# An antibody Fv against a Pam3 gp18 domain protein

A glutamate in one loop of the target meets the starting antibody in two ways: its side chain forms a salt bridge with a heavy-chain arginine, while its backbone hydrogen-bonds to a glutamine and a histidine of the same chain. The target is a cyanophage baseplate Pam3 plug gp18 domain-containing protein from Paenibacillus. All structures and binding effects described here are computed predictions, and none comes from experiment.

Target: MEFIPIEKDSIPYQFDIALGVDIFTLEVNYNERFDFFTLDLMKDEQVLVQGVKLVYGVPVFTGIEDHRFPVPLIVPIDEAGRETAVNWGNFGETVFLAYGEGEGDEDE

Starting Fv: VH: QVQLQESGPGLVKPSQTLSLTCSFSGFSSSKRGYQLGWIRQPSGKGLEWLAYIDYKDETYYNPSLKSRLTISKDTSKNQVSLKITSVTAADTAVYFCARAELHYARYWGQGTLVTVSS VL: DIQMTQSTSSLSASVGDRVTITCRASQRINYLLAWYQQKPGKAVKLLIYYANRLRSGVPSRFSGSGSGTDYTLTISSLQQEDFATYFCQQYFVLPVTFGQGTKLEIK

Folding the sequences together gives this model.
Amino acid sequence: MEFIPIEKDSIPYQFDIALGVDIFTLEVNYNERFDFFTLDLMKDEQVLVQGVKLVYGVPVFTGIEDHRFPVPLIVPIDEAGRETAVNWGNFGETVFLAYGEGEGDEDE
Amino acid sequence: QVQLQESGPGLVKPSQTLSLTCSFSGFSSSKRGYQLGWIRQPSGKGLEWLAYIDYKDETYYNPSLKSRLTISKDTSKNQVSLKITSVTAADTAVYFCARAELHYARYWGQGTLVTVSS
Amino acid sequence: DIQMTQSTSSLSASVGDRVTITCRASQRINYLLAWYQQKPGKAVKLLIYYANRLRSGVPSRFSGSGSGTDYTLTISSLQQEDFATYFCQQYFVLPVTFGQGTKLEIK
């Protein structure tokens, strides 16, 4: 399981990430008026979705049935189990994007 | 393959300290995202989470028992240990070792019964 | 603390039946719910995480659903080896808490 470090002072920014066998590009955005973050998802320079709101504990692409989307879950979560929301004050400090959960199960 | 094995005293007298050890293999306890811990089940009752220790040795305790619990990890021996002080009959239970990710247990040990009796 | 309630403590069913076990949280837990299977003398087994994600190696007759505070575990065609006690657990916030369990018995 991996956790994506967040650089709040650089938002908006993009980065590449390997999810399963594919490489995707994510862009992190912030809405200052309503204090929430969003992700845009791109693959091969094509936008697959924009403006997906980060909600604490909810896998980012929940409910999207599209084979072009990544199979591994990406979840905004606090490893310490104390936060209950994603906001400016905690994102990149205590709340991070977790992915790759359960990768060791296949080695049994 | 991931394996977890509990070892405990079987019988403990009231007011004494209960010491449990879990020996584990098949993974690194220093890998980010892994937590090791203890869950117990009194006879015929539900499951109660006791404690977790994470990859950085940060500890998390159930507030209802926090003053009596100590969890520790020995990475060189691949062991995680739990101590419960001042035990009573209410501490009689099967004690499970677990490896968690994000605070749910993906792997459990077989459990070890501890009985608190005079 | 978040209370997890499994309103049915014991359920009787026959091989081949469709079985549904319910779990209610005292507040919203955003799909951060796991289901476990417990049999006497065996290690507890994780079945489902994120409310509806089947753990690798768990038979496809098991499924999970729900949102908000109400969650369900479904066994689509009950097998002999499925007679066990089933627990839900929230992991939205510490302390993590379990339902009381639902014992599934042969009819």

Residues are numbered sequentially along each chain, which makes that glutamate target E79. Binder residues are marked heavy or light, and each design is compared with the parent, the best design so far.

## Design 1

In the modelled complex, the heavy H103->K + light N30->T variant binds more favorably than the parent. In CDR-H3, lysine keeps the hydrogen bond to the backbone of target E79 but gives up histidine's packing against target E79 and A80. In CDR-L1, threonine shifts a hydrogen bond from the backbone of target Y56 to that of G57, and neighbouring light Y31 settles against target V58, P59 and T62. A better-seated loop may explain the gain, though neither swap is isolated. Both are carried forward.

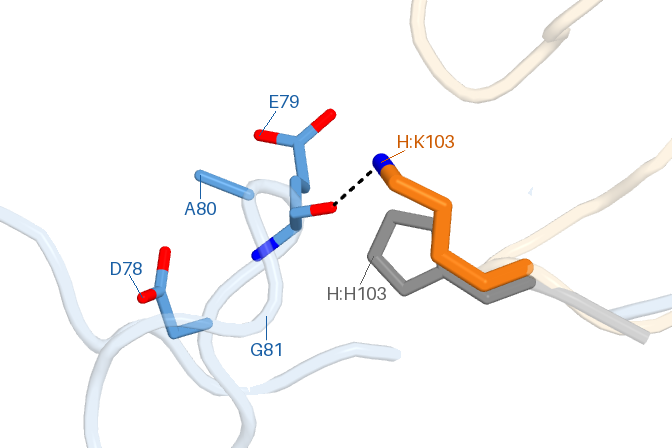
Heavy H103->K beside target D78 through G81, with the old side chain gray, the new one orange and target residues blue. Here and below, any dashes link polar atoms that lie close in one sampled model; only those that persist from model to model count as bonds in the text.

## Design 2

When light T30->W + light L94->Y is applied, binding is predicted to weaken sharply. In the parent, light T30 hydrogen-bonds to the backbone of target G57, and light L94 in CDR-L3 pairs its backbone with that of target G81. Large rings may crowd these close approaches, but the variant cannot be placed reliably on the target, so its contacts are unknown.

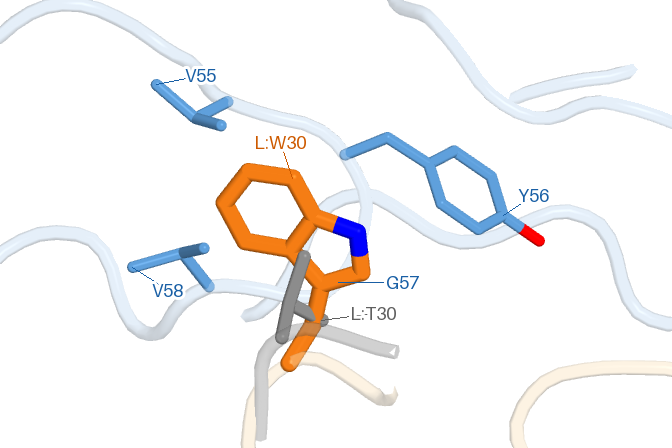
Light T30->W beside target V55, Y56, G57 and V58.

## Design 3

If heavy L102->F + light F92->Y goes ahead, the parent is expected to remain by far the better binder. Heavy L102 in CDR-H3 lies among target M1, F3, I77 and E101, while light F92 in CDR-L3 rests on target Y56 and T84. The added bulk or hydroxyl may fit poorly, although no dependable structure emerges to show it.

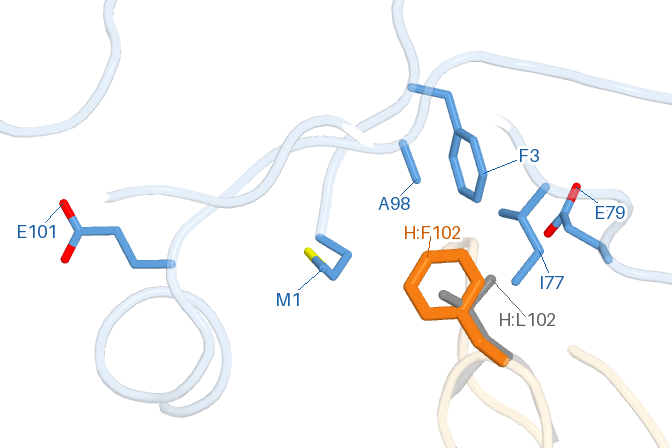
Heavy L102->F among target M1, F3, I77 and E101.

## Design 4

The predicted effect of heavy Y60->L + light T30->N is a large drop in affinity. The first swap removes a CDR-H2 ring that lies against target A80 and R82. The second restores the starting asparagine where threonine contacts target G57 and V58. The variant's binding mode is too uncertain to assign the loss to either.

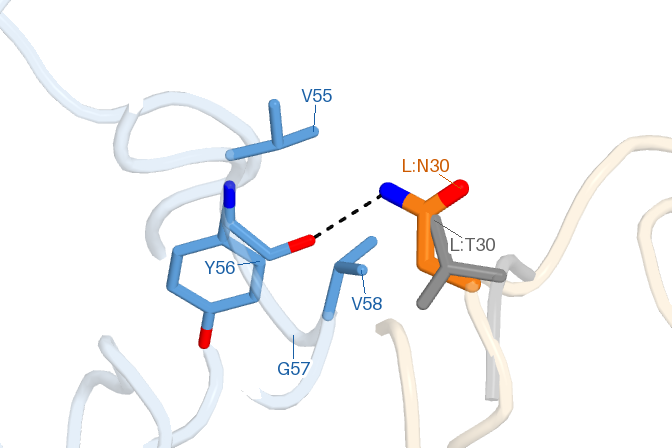
Light T30->N beside target V55 through V58.

## Design 5

In this model, heavy R106->D + light T30->N appears to leave the Fv much worse at binding. Heavy R106 in CDR-H3 forms a salt bridge with target D105, whereas aspartate only grazes target E103 and G104. The light-chain asparagine returns its hydrogen bond to the backbone of target Y56. Adding negative charge beside the target's acidic tail is a plausible penalty, though the asparagine may contribute.

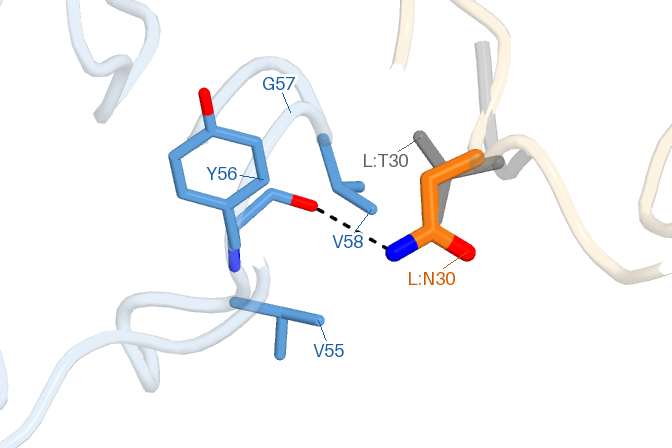
Light T30->N with target Y56, G57 and V58.

## Design 6

The heavy R32->V + heavy L102->Q variant is computed to engage the target far less strongly than the parent. Valine in CDR-H1 still touches target F3 but cannot replace arginine's salt bridge to target E79. Glutamine retains contact with target M1 and I77 and loses F3 and E101. A lost charge pair and a polar amide on a hydrophobic patch probably outweigh a new hydrogen bond from heavy Y55 to target E79.

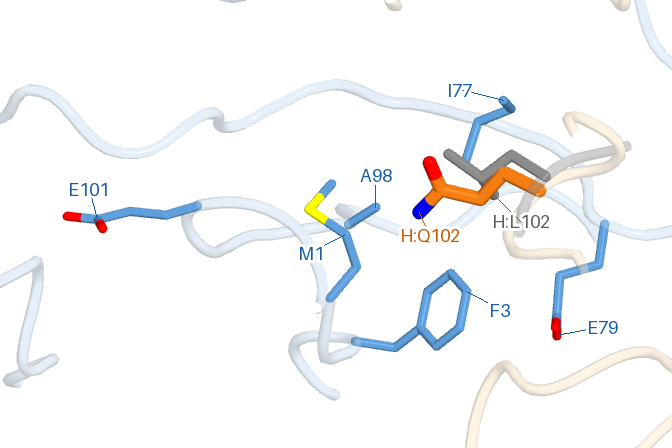
Heavy L102->Q among target M1, F3, I77 and E79.

## Design 7

In the modelled complex, the light Y31->F + light L32->D variant binds about as favorably as the parent. Phenylalanine covers target V58, P59 and T62 just as tyrosine does, suggesting that the ring matters more than its hydroxyl. Aspartate largely surrenders leucine's contact with target G57 and I77. New packing, of heavy R32 on target F96 and light Y50 on target P59, may compensate. The parent is retained.

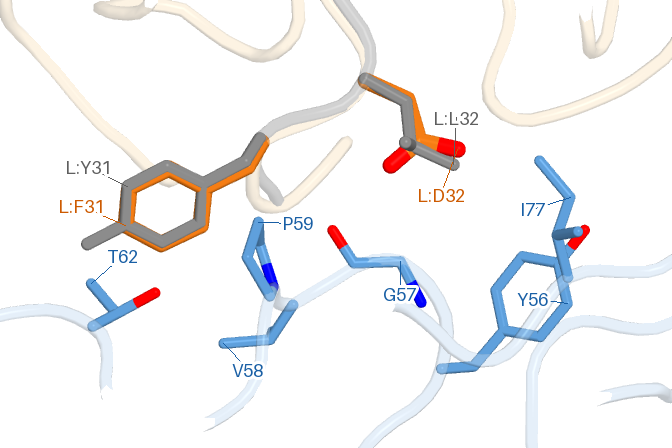
Light Y31->F + light L32->D beside target G57, V58, P59, T62 and I77.

## Design 8

When heavy E101->D is applied, predicted binding strengthens greatly. This CDR-H3 glutamate touches target M1 and hydrogen-bonds to the backbone of target G102, but it also lies near the like charge of target D105. Aspartate, one methylene shorter, keeps the methionine contact while losing both the bond and the close approach between acids. Heavy R32, G33 and Y34 gain contacts with target F96, E79 and M1, respectively. Less repulsion and a closer fit of CDR-H1 are likely reasons for the gain, and the swap is carried forward.

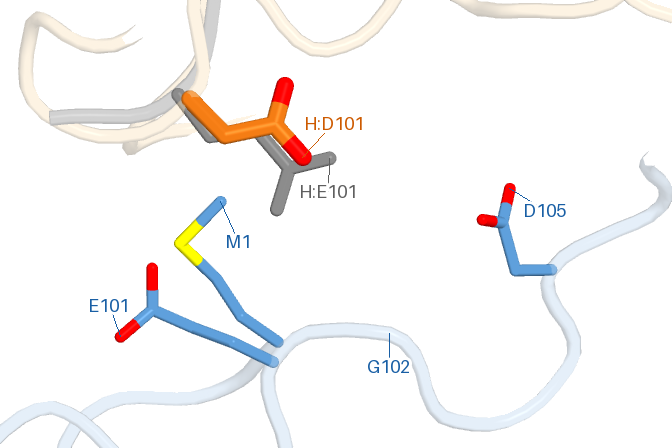
Heavy E101->D beside target M1, E101, G102 and D105.

## Design 9

If light L94->Y goes ahead alone, the parent is expected to be the better binder. Tyrosine touches target A80 as leucine does, but the main-chain hydrogen bond to target G81 disappears. A side chain can thus cost a bond in which it takes no direct part, presumably by displacing the loop.

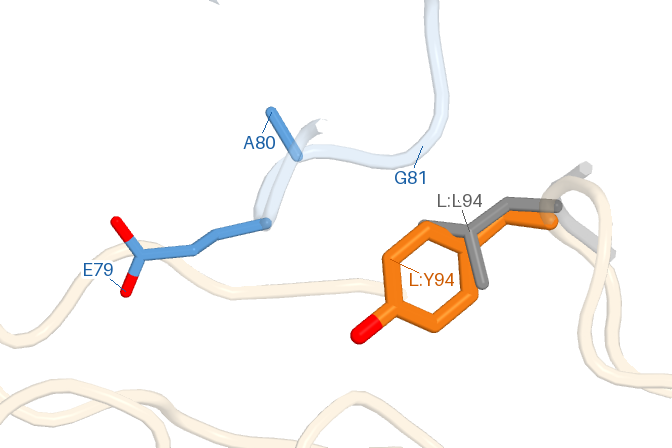
Light L94->Y beside target E79, A80 and G81.

## Design 10

The predicted effect of heavy R106->G + light Y91->F is higher affinity. Glycine gives up the salt bridge to target D105, but the tail finds other partners: heavy R99 pairs with target E103, and heavy V2 meets target D107. In CDR-L3, phenylalanine reaches target I77, where tyrosine makes no lasting contact. Either a rearranged tail or the added hydrophobic packing could be responsible. Both swaps are carried forward.

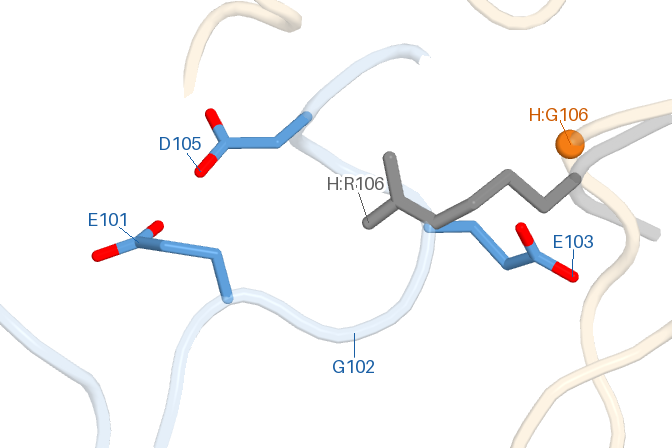
Heavy R106->G beside target E101, G102, E103 and D105.

## Design 11

In this model, heavy A105->K appears to make the Fv a much poorer binder. The CDR-H3 alanine just brushes target E103, and lysine finds no stable partner despite the nearby acids. Heavy D101 ends up near the like charge of target E103, while heavy V2, K31 and K103 lose contacts. The long side chain probably disturbs the loop's fit.

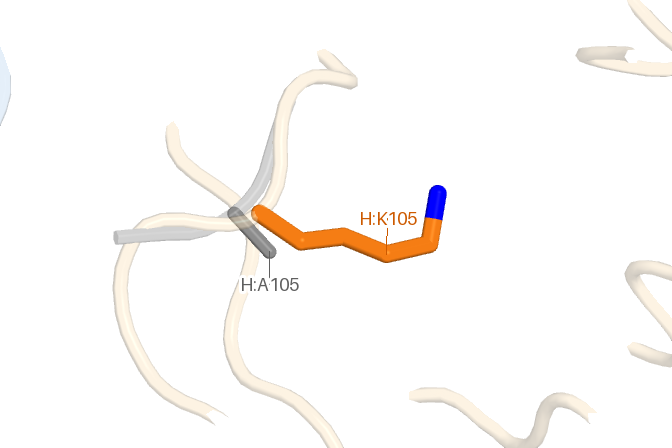
Heavy A105->K, with no target residue near enough to be drawn.

## Design 12

The light R53->E variant is computed to hold the target far less strongly than the parent. Either side chain at this CDR-L2 position lies against target L73, but only arginine hydrogen-bonds to the backbone of target V71. Glutamate cannot donate such a bond, and its charge is probably unwelcome on so acidic a target.

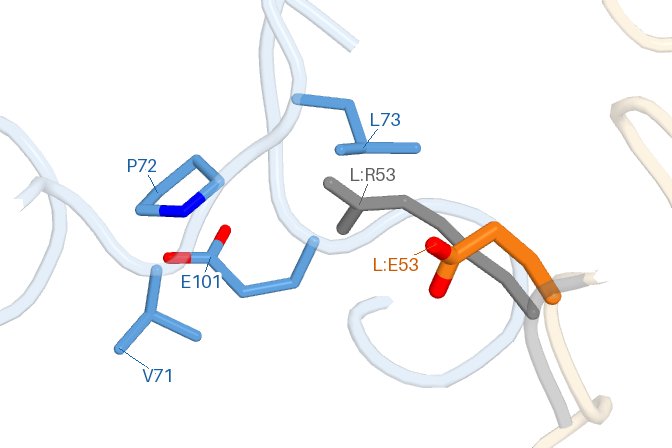
Light R53->E beside target V71, P72, L73 and E101.

## Design 13

In the modelled complex, the heavy Y104->F + light R55->G variant binds less favorably than the parent. Both original residues, in CDR-H3 and CDR-L2, hydrogen-bond to the backbone of target E103. Phenylalanine preserves only the packing, and glycine loses both its bond and the contact with target G104. A looser hold on the tail is the likely cost.

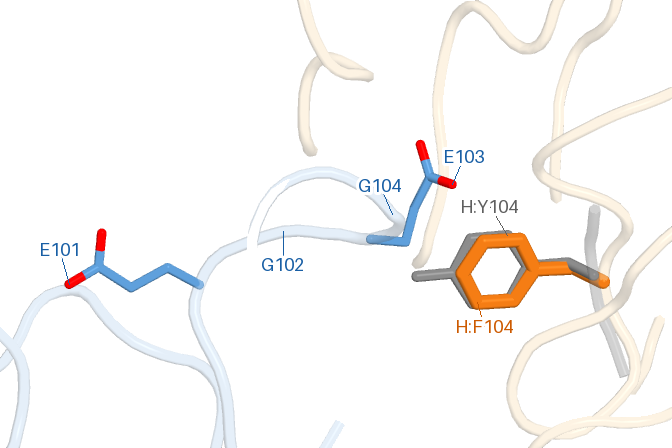
Heavy Y104->F beside target E101 through G104.

## Design 14

When heavy G33->A + light Y31->R is applied, binding is expected to weaken greatly. Alanine in CDR-H1 adds contact with target M1. Arginine, however, only skims target T62, abandoning tyrosine's packing across target V58, P59 and T62 and its main-chain bond to target G57. Losing the ring seems the likelier cause, though the swaps are not separated.

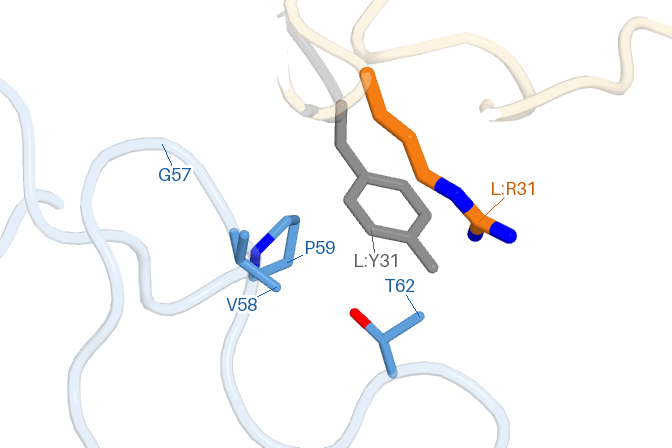
Light Y31->R beside target G57, V58, P59 and T62.

## Design 15

If light L94->Q goes ahead, the variant is predicted to roughly match the parent. Glutamine loses leucine's packing against target A80 but preserves the main-chain bond to target G81. Comparison with tyrosine in design 9 suggests that this bond matters more than the packing. The parent stays.

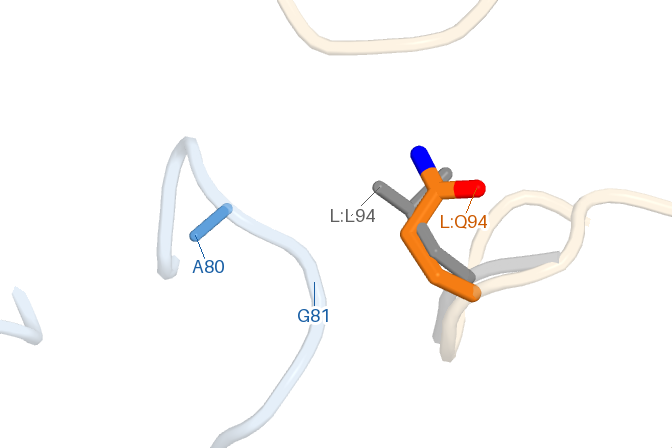
Light L94->Q beside target A80 and G81.

## Design 16

The computed effect of heavy R99->E + light Y31->R is a steep fall in affinity. Heavy R99 in CDR-H3 forms salt bridges with target E103 and D107, and glutamate replaces these with a like charge near target E103. Light R31 again forfeits the aromatic packing. Both changes plausibly hurt, in unknown proportions.

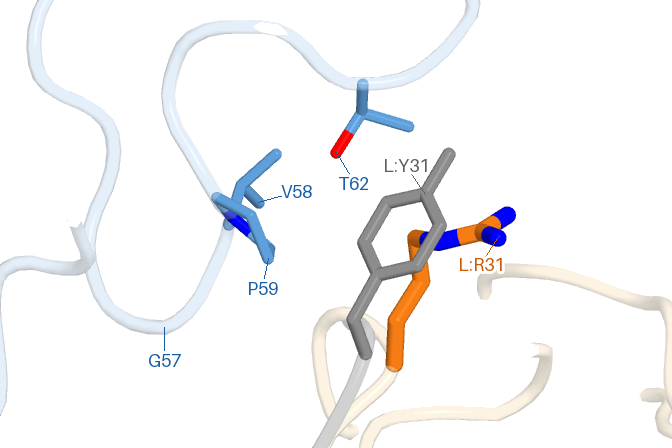
Light Y31->R with target G57, V58, P59 and T62.

## Design 17

In this model, heavy K31->I + light Y49->R appears to leave the Fv worse at binding. In CDR-H1, isoleucine loses lysine's salt bridge to target E2 and its hydrogen bond to the backbone of target M1. In the light framework, arginine trades tyrosine's contacts with target L73, E101 and G104 for a salt bridge to target E103. Target E79 also switches partners, from heavy R32 to heavy K56. The new charge pairs apparently fail to repay the losses.

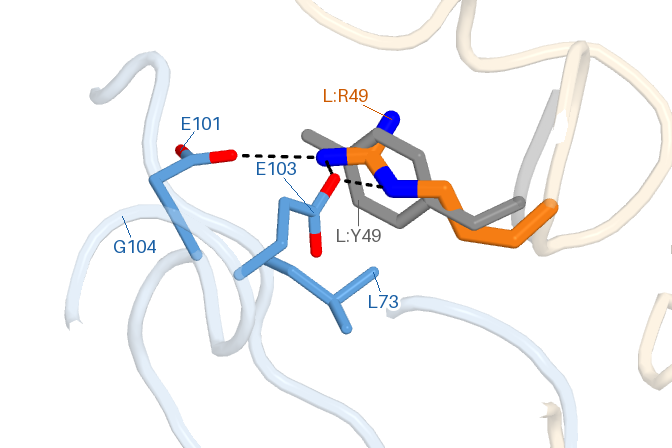
Light Y49->R beside target L73, E101, E103 and G104.

## Design 18

The heavy K31->M + light L94->Q variant is predicted to engage the target much less strongly than the parent. Methionine loses lysine's hold on target M1 and E2, and heavy R32 loses its contacts with target F3 and E79. Glutamine keeps the bond to target G81 and is about neutral alone in design 15, so the heavy-chain swap is the probable cause.

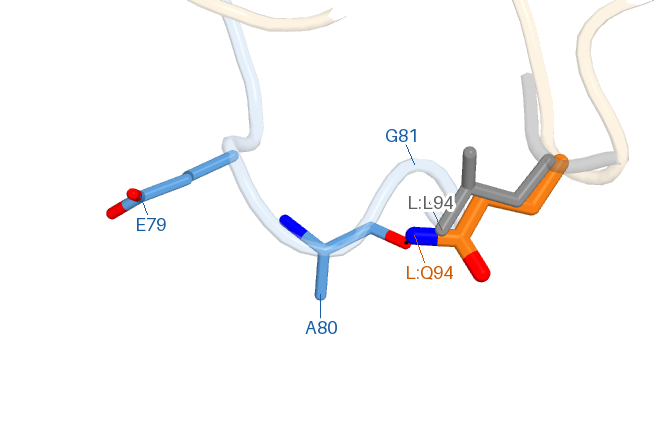
Light L94->Q beside target E79, A80 and G81.

## What the target wants from a binder

The best design overall is design 10, predicted to bind far better than the start. It carries heavy E101->D + H103->K + R106->G and light N30->T + Y91->F.

Final Fv: VH: QVQLQESGPGLVKPSQTLSLTCSFSGFSSSKRGYQLGWIRQPSGKGLEWLAYIDYKDETYYNPSLKSRLTISKDTSKNQVSLKITSVTAADTAVYFCARADLKYAGYWGQGTLVTVSS VL: DIQMTQSTSSLSASVGDRVTITCRASQRITYLLAWYQQKPGKAVKLLIYYANRLRSGVPSRFSGSGSGTDYTLTISSLQQEDFATYFCQQFFVLPVTFGQGTKLEIK

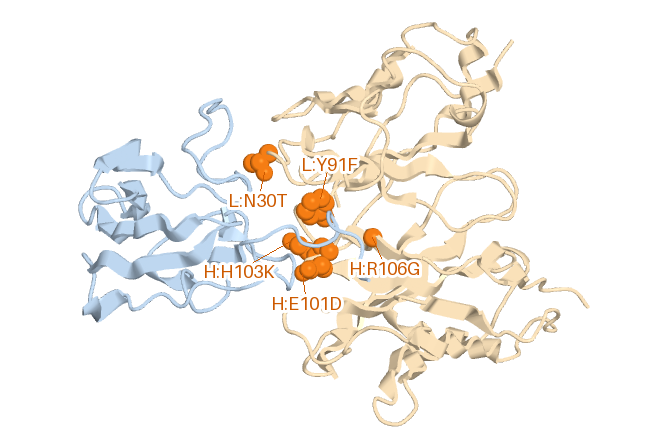
The final complex, with the target pale blue, the binder pale orange and side chains that differ from the start as orange spheres.

The predictions favor hydrophobic packing bordered by well-placed positive charges. Leucine at heavy 102 suits target M1, F3 and I77, and an aromatic ring at light 31 suits target V58, P59 and T62. Light L32, F91 and F92 extend the packing around target Y56 and I77. Among the charges, heavy K31 pairs with target E2, heavy R32 with target E79, and heavy R99 with target E103 and D107, although the evidence for these comes from paired swaps.

They also favor hydrogen bonds to the target's backbone, made by light T30, R53 and R55, by heavy Y104, and by the main chain at light 94, where leucine or glutamine serves. Beside the acidic tail, the preferred CDR-H3 has short side chains: aspartate at heavy 101, alanine at heavy 105 and, less certainly, glycine at heavy 106.

The models argue against new acids at light 53 and probably at heavy 99 and 106, and against tyrosine at light 94. Extra positive charge is no general remedy either: it is disfavored where it finds no partner, as at heavy 105, or displaces a well-packed ring, as in the designs altering light 31 and 49.